# Editing a minibinder against 6-carboxy-5,6,7,8-tetrahydropterin synthase

The binder covers a patch of 6-carboxy-5,6,7,8-tetrahydropterin synthase made of β-strands, adjoining loops and a few helical residues. This surface mixes hydrophobic side chains with charged and polar groups. The binder is a 72-residue protein with three helices.

Target sequence: MEIRLDGWRLNLTFAAAHFIADYSKCSRLHGHSYAVSIVIKGEPKKGIILDFVELKNKIRQIIEELDHKVIIPTKGEIKINMGENEIEVKHREKRFIFPKEDCAFIPTESSSAENLASYILQKFLESFVPPSNIEEVGIGVDEGYGQGAWAWRKIK

Starting binder sequence: NREEDEQIANVVKIALFFVKQHGVRAMNDEEKRDLAQTQMGEYGEEAYRRALSILREVMRELREEERRRRRQ

Predicted complex (target, then binder):
Amino acid sequence: MEIRLDGWRLNLTFAAAHFIADYSKCSRLHGHSYAVSIVIKGEPKKGIILDFVELKNKIRQIIEELDHKVIIPTKGEIKINMGENEIEVKHREKRFIFPKEDCAFIPTESSSAENLASYILQKFLESFVPPSNIEEVGIGVDEGYGQGAWAWRKIK
Amino acid sequence: NREEDEQIANVVKIALFFVKQHGVRAMNDEEKRDLAQTQMGEYGEEAYRRALSILREVMRELREEERRRRRQ
Repeated sequence: MEIRLDGWRLNLTFAAAHFIADYSKCSRLHGHSYAVSIVIKGEPKKGIILDFVELKNKIRQIIEELDHKVIIPTKGEIKINMGENEIEVKHREKRFIFPKEDCAFIPTESSSAENLASYILQKFLESFVPPSNIEEVGIGVDEGYGQGAWAWRKIK
Repeated sequence: NREEDEQIANVVKIALFFVKQHGVRAMNDEEKRDLAQTQMGEYGEEAYRRALSILREVMRELREEERRRRRQ
């Protein structure tokens, strides 16, 4: 049995800018409206798999750190140079300079929807101790309507 | 040399900003190795190991300071 939270309908959304090194038009700085969905698979315990309000609050806490930011992956080929009040990011001939406060680091190779889904899933599981009735967790990240990626973790 | 030392300082600054955002425990040993490799790899194996050693020491000190603060 499963419960589902639809990110667009619940306004579990954030706006962010990024670029994907060496990937056609995506290598230019651009932004998306993102939506984060979650699926929890498990068996009801006293008729309930998990509290919906708690799930929404946890997702909002995670996406708040990304909202209105330039997302910078730290494990990839992007070179990062830390100034006093700014961050310079470089890849090949491209160079960008942003205020520090406008940037969010994620520990991924890219800022693709696939990497964001995996990252958000990891953050959720770090702050969430699954009760015994939970079997699997999935996080979906959409880049605008109709396209996105899902990451899954089996608990049991 | 001076360029290598400046880049090691940059690696530490990246880690400190990351920790400010994600907490000190998010900079685990795998993350330290990845960061050091990404930012120091072109300087050779010895520079990488030097940066990683410094990064491990800095993170150890931050974890100790966090524990001290929680006791107060």

Every structure and binding outcome here comes from prediction, with nothing measured. Each mutant is built on the best design so far, called the baseline, and compared with it.

## 1. D29E/S53A

Binder Asp29 in helix 2 and Ser53 in helix 3 have no lasting contact with the target. Predicted affinity is essentially unchanged, and the starting design remains the baseline. Neither replacement engages the target, which probably explains the result.

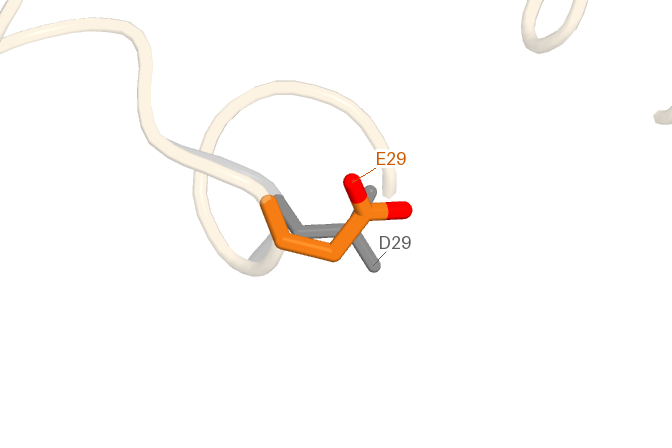
D29E, with the old side chain gray and the new one orange; target residues, blue in other close-ups, are too distant to appear. These views use one predicted model apiece and draw its polar contacts as dashes; the discussion ignores those that don't recur across predictions.

## 2. K13R/F17I

In helix 1, Lys13 rests on target Met82, while Phe17 lies against target Met82, Ile87, Lys100 and Phe105. Computed binding goes down sharply. The model cannot place the mutant reliably. Branched isoleucine may fit poorly where a flat ring lay, although the arginine could also be responsible.

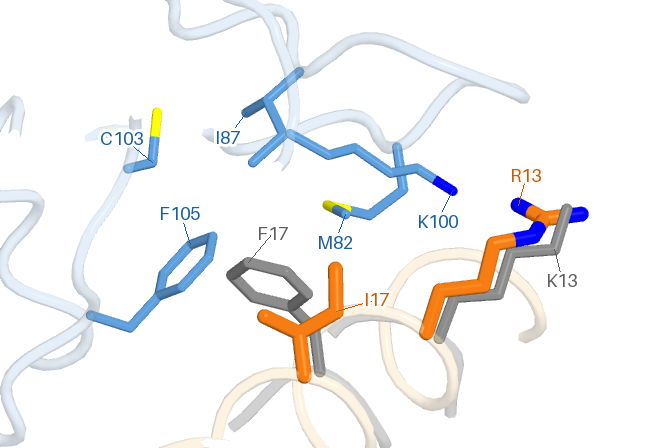
K13R and F17I beside target Met82, Ile87, Lys100 and Phe105.

## 3. F17W/E30D

This mutant enlarges the ring of Phe17 and shortens Glu30, which grazes target Lys75 from helix 2. The pair is predicted to be tolerated, with no clear gain, and is not retained. Trp17 keeps the contacts with target Met82, Lys100 and Phe105 but loses Ile87, while Asp30 has no stable partner. The site appears to have room for a larger ring.

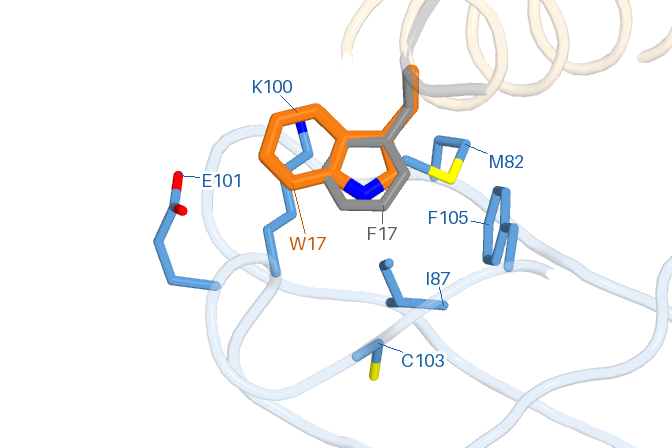
F17W among target Met82, Ile87, Lys100 and Phe105.

## 4. I14V/F17E

Ile14 touches target Ile80, Met82 and Phe105, sharing the last two with Phe17 one helical turn away. Predicted affinity is higher, and the mutant becomes the baseline. Val14 keeps the same partners, whereas Glu17 retains only target Met82 and Phe105. Valine may fit more comfortably, but the contacts do not explain the gain or assign it to either edit.

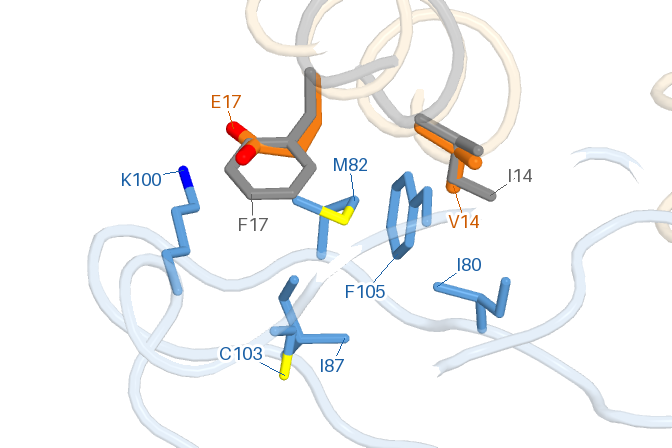
I14V and F17E with target Ile80, Met82, Lys100 and Phe105.

## 5. E17L/Q21I

Glu17 lies on target Met82 and Phe105. Further along helix 1, Gln21 hydrogen-bonds to the backbone of target Cys103 and Phe105 and touches Ala104. The mutant is predicted to bind far more weakly, with no dependable binding arrangement. Isoleucine cannot make glutamine's hydrogen bonds, a plausible cause, though Leu17 may contribute.

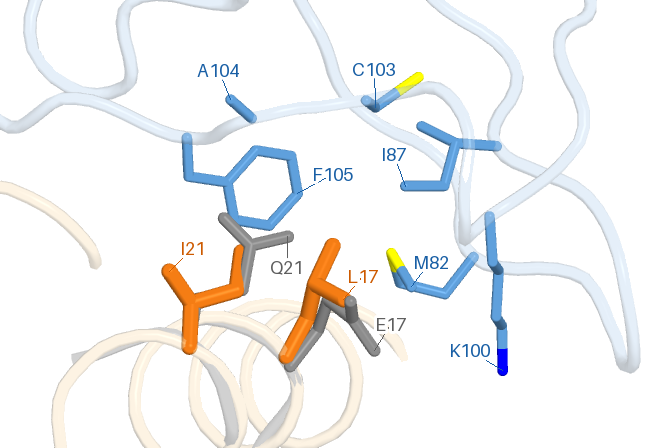
E17L and Q21I overlaid on the baseline pose, near target Met82, Cys103, Ala104 and Phe105.

## 6. E17F/E31H

Glu17, still against target Met82 and Phe105, reverts to phenylalanine, and histidine replaces Glu31, which forms a salt bridge from helix 2 to target Lys75. Computed binding goes up, and both edits enter the baseline.

Phe17 regains target Ile87 and Lys100. His31 hydrogen-bonds to target Thr74 and lies against Thr74, Lys75 and Pro107. Nearby, binder Glu30 takes over from Asp34 in pairing with target Lys75. Binder Thr38 trades a backbone hydrogen bond to target Lys79 for contact with target Glu77, and binder Gln39 meets that same Lys79. The two rings probably bury more surface, but their contributions cannot be separated.

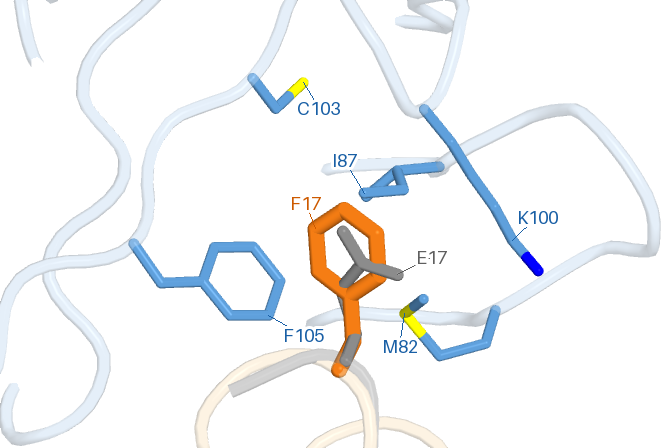
E17F facing target Met82, Ile87, Lys100 and Phe105.

## 7. F17L/L35R

The restored Phe17 becomes leucine, and Leu35, which only brushes target Thr74 from helix 2, becomes arginine. By the model, this mutant is much less likely to bind, and its placement is uncertain. Leucine may cover the hydrophobic patch less well, or arginine may be unwelcome near the target's lysine-bearing loop.

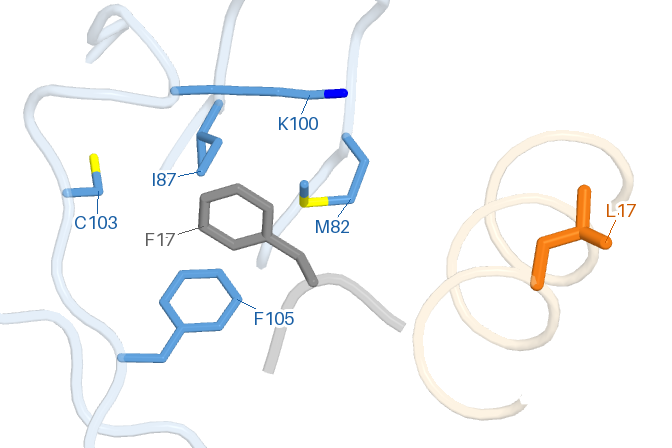
F17L superimposed on the baseline pose, with target Met82, Ile87, Lys100 and Phe105.

## 8. Q21M/H22L

Gln21 hydrogen-bonds to the target backbone at Cys103 and Phe105. Its neighbor His22 also bonds to the backbone of target Phe105 and leans on target Tyr119. The edits are predicted to be severely damaging, and no credible complex emerges. Both new side chains are nonpolar, so the loss of bonds to the strand is a likely reason.

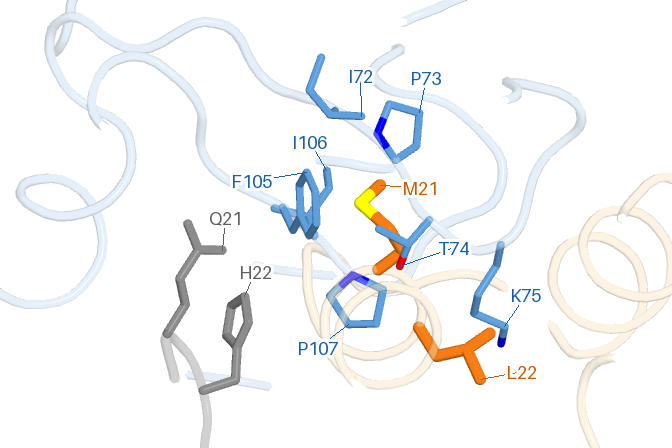
Q21M and H22L placed on the baseline pose, near target Thr74, Phe105, Ile106 and Pro107.

## 9. F17I/F18H

Both helix 1 rings contact target Phe105, with Phe17 extending toward target Met82 and Phe18 toward target Pro107. Predicted affinity is far lower. The new contacts cannot be assigned with confidence, but removing one ring and making the other smaller and more polar plausibly disrupts the hydrophobic cluster.

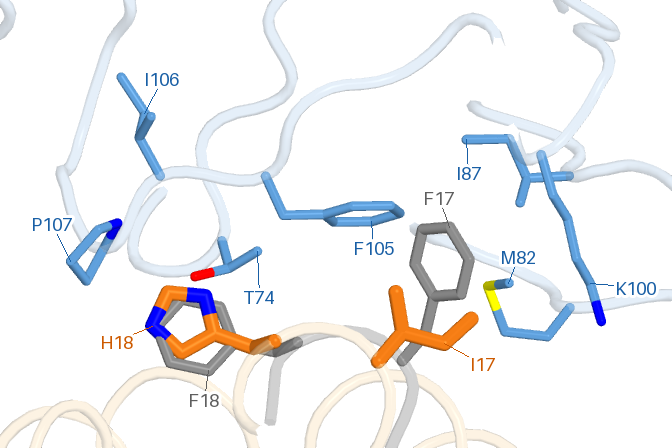
F17I and F18H around target Met82, Phe105 and Pro107.

## 10. F17W/E30V

Tryptophan again replaces Phe17 in that cluster, and valine replaces Glu30, now paired with target Lys75. Computed binding holds about level, so the baseline stands. Trp17 exchanges target Ile87 for Glu101 and keeps its other partners. Val30 scarcely reaches target Lys75, but binder Asp34 resumes its salt bridge there, which may compensate.

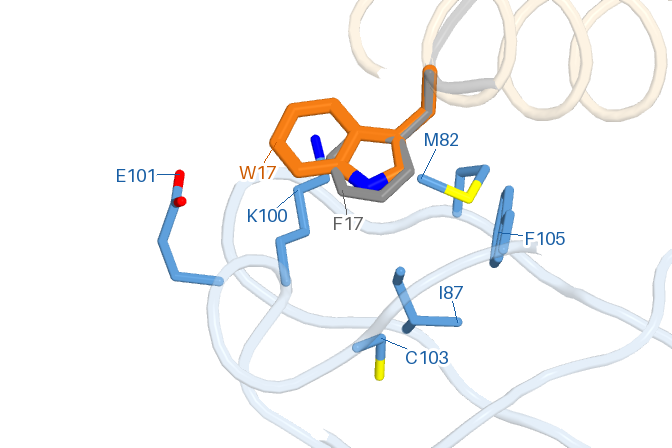
F17W next to target Met82, Lys100, Glu101 and Phe105.

## 11. N10R/F18N

Asn10 in helix 1 hydrogen-bonds to target Asn81 and to the backbone of target Ile80 and Met82. Phe18 covers target Phe105 and Pro107. The mutant is predicted to bind much more weakly and has no well-defined position. Arginine is probably too long to reproduce the backbone bonds, and asparagine too small and polar to replace a ring. Either loss might suffice.

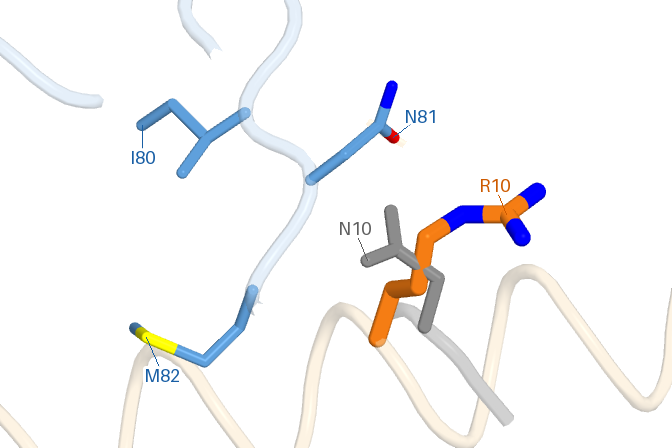
N10R opposite target Ile80, Asn81 and Met82.

## 12. F18L/T38Q

Phe18, on target Phe105 and Pro107, changes together with Thr38 of helix 2, which bonds to the backbone of target Gly76 and touches Glu77. Computed binding goes down steeply, leaving no trustworthy pose. Hydrophobicity alone may be insufficient at position 18, although the longer Gln38 could also disturb the contact with the loop.

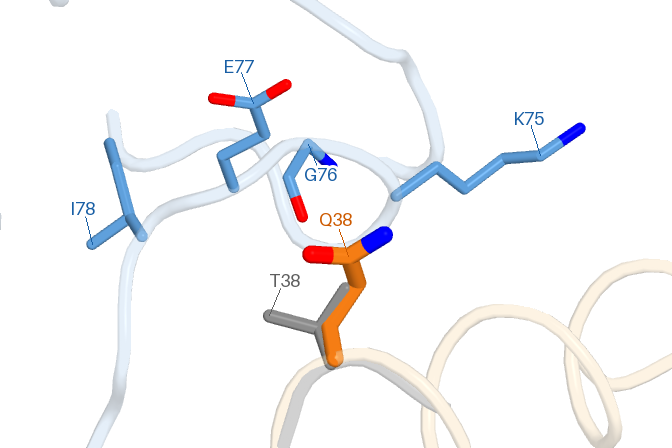
T38Q along target Lys75, Gly76, Glu77 and Ile78.

## 13. F18A/E42D

These edits remove the Phe18 ring from target Phe105 and Pro107 and shorten Glu42, a helix 2 salt-bridge partner of target Lys79. Predicted affinity is much lower. Ala18 hardly reaches target Phe105, while Asp42 preserves the salt bridge. Added contacts from binder His22 and Glu30 do not make up the deficit, whose likeliest source is the missing ring.

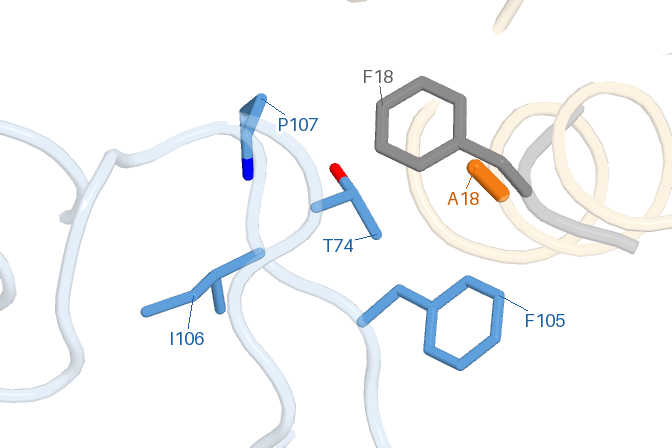
F18A near target Thr74, Phe105, Ile106 and Pro107.

## 14. F17E/H31W

Glutamate again replaces Phe17 on the patch around target Met82, and tryptophan replaces His31, which sits against target Thr74, Lys75 and Pro107. The model finds binding far less likely and gives no reliable placement. An earlier baseline accommodates Glu17, so suspicion falls on the bulky Trp31, though the altered context leaves this open.

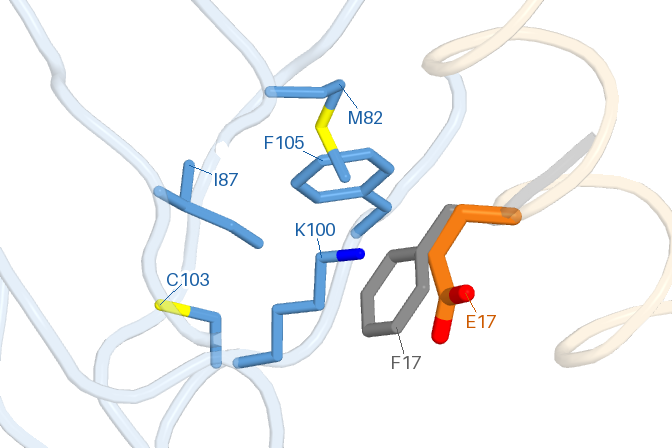
F17E mapped onto the baseline pose, beside target Met82, Ile87, Lys100 and Phe105.

## 15. V14I/T38V

Val14, in contact with target Ile80, Met82 and Phe105, reverts to isoleucine. Thr38, bonded to the backbone of target Gly76, becomes valine. Computed binding goes down. Ile14 no longer touches target Phe105, and Val38 stays on target Glu77 but lacks the hydroxyl for the hydrogen bond. Either change could account for the decline.

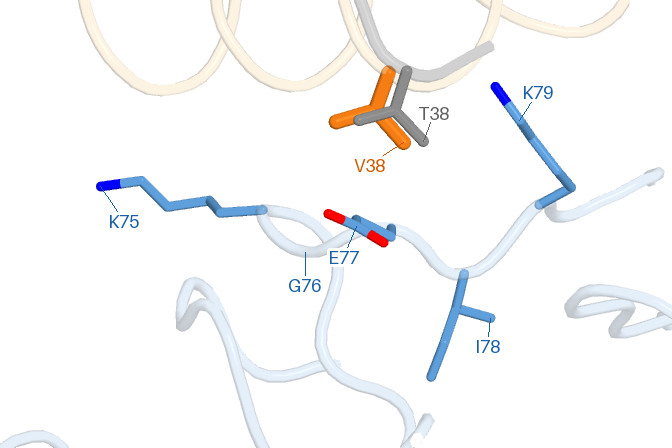
T38V beside target Gly76, Glu77 and Lys79.

## 16. N10Y/V14R

Both positions face target Ile80 and Met82, Asn10 through hydrogen bonds to their backbone and Val14 through nonpolar contact. The pair is predicted to be highly damaging, and the complex is left poorly defined. Tyrosine probably cannot match asparagine's bonding geometry, while arginine brings bulk and charge to a hydrophobic site.

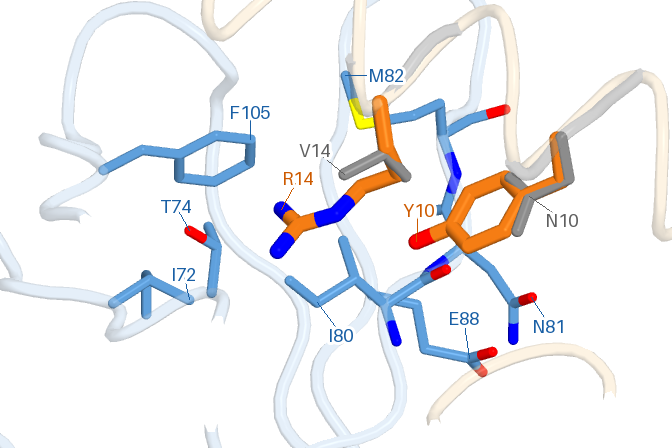
N10Y and V14R overlaid on the baseline pose, with target Ile80, Asn81, Met82 and Phe105.

## 17. H22N/E66D

His22 bonds to the backbone of target Phe105 and rests against target Tyr119, whereas Glu66 in helix 3 has no regular target partner. The mutant is predicted to bind more tightly and becomes the baseline. Asn22 keeps the backbone bond and hydrogen-bonds to target Tyr119. Asp66 remains uninvolved, so the compact amide is the likelier source of the gain, although it is not tested alone.

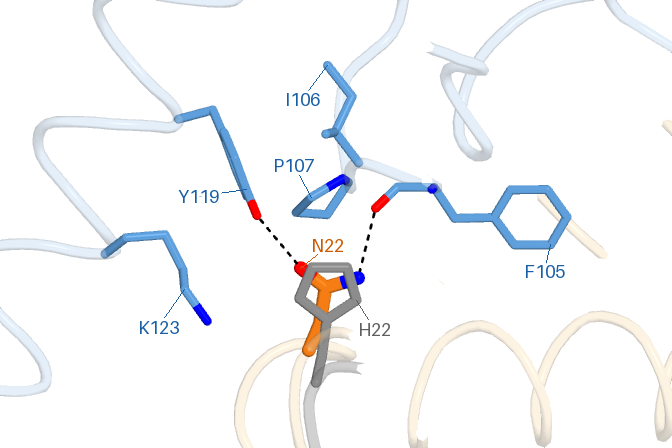
H22N with target Phe105, Pro107, Tyr119 and Lys123.

## The final design and what the target favors

The best design is mutant 17, which carries I14V/H22N/E31H/E66D relative to the start. Its predicted affinity is far higher than that of the starting design, and its interface is modelled with confidence.

Final binder sequence: NREEDEQIANVVKVALFFVKQNGVRAMNDEHKRDLAQTQMGEYGEEAYRRALSILREVMRELREEDRRRRRQ

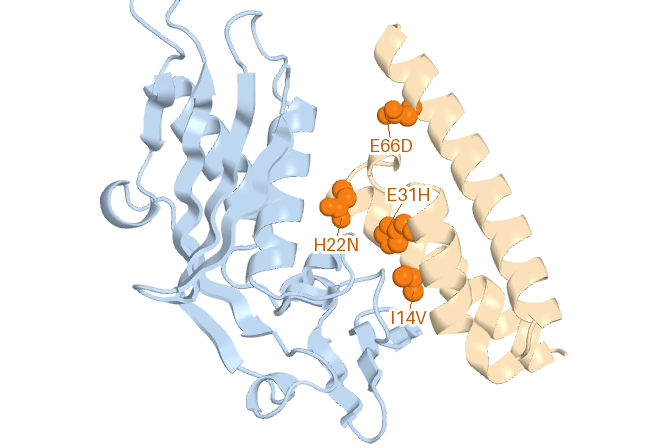
The final complex, with the target pale blue, the binder pale orange and side chains that differ from the start as orange spheres.

The predictions favor a hydrophobic center on helix 1, covering target Ile80, Met82, Phe105 and Pro107. It consists of a compact valine at binder position 14 and phenylalanines at 17 and 18. Every mutant that replaces Phe18 fares much worse, though each carries a second edit. Position 17 is more permissive: tryptophan is tolerated and glutamate works in one context, but leucine and isoleucine appear only in much poorer mutants.

On either side of this center, the predictions favor amides that hydrogen-bond to the target's strand backbone, with Asn10 at one end and Gln21 and Asn22 at the other. On helix 2, they favor His31 and Thr38 against the target loop, with acidic side chains near target Lys75 and Lys79. Conservative edits away from the interface seem to matter little.

The changes to avoid, judging from paired edits, are removing the ring at 18, making 21, 22 or 38 nonpolar, and placing much larger side chains at 10, 14 or 31.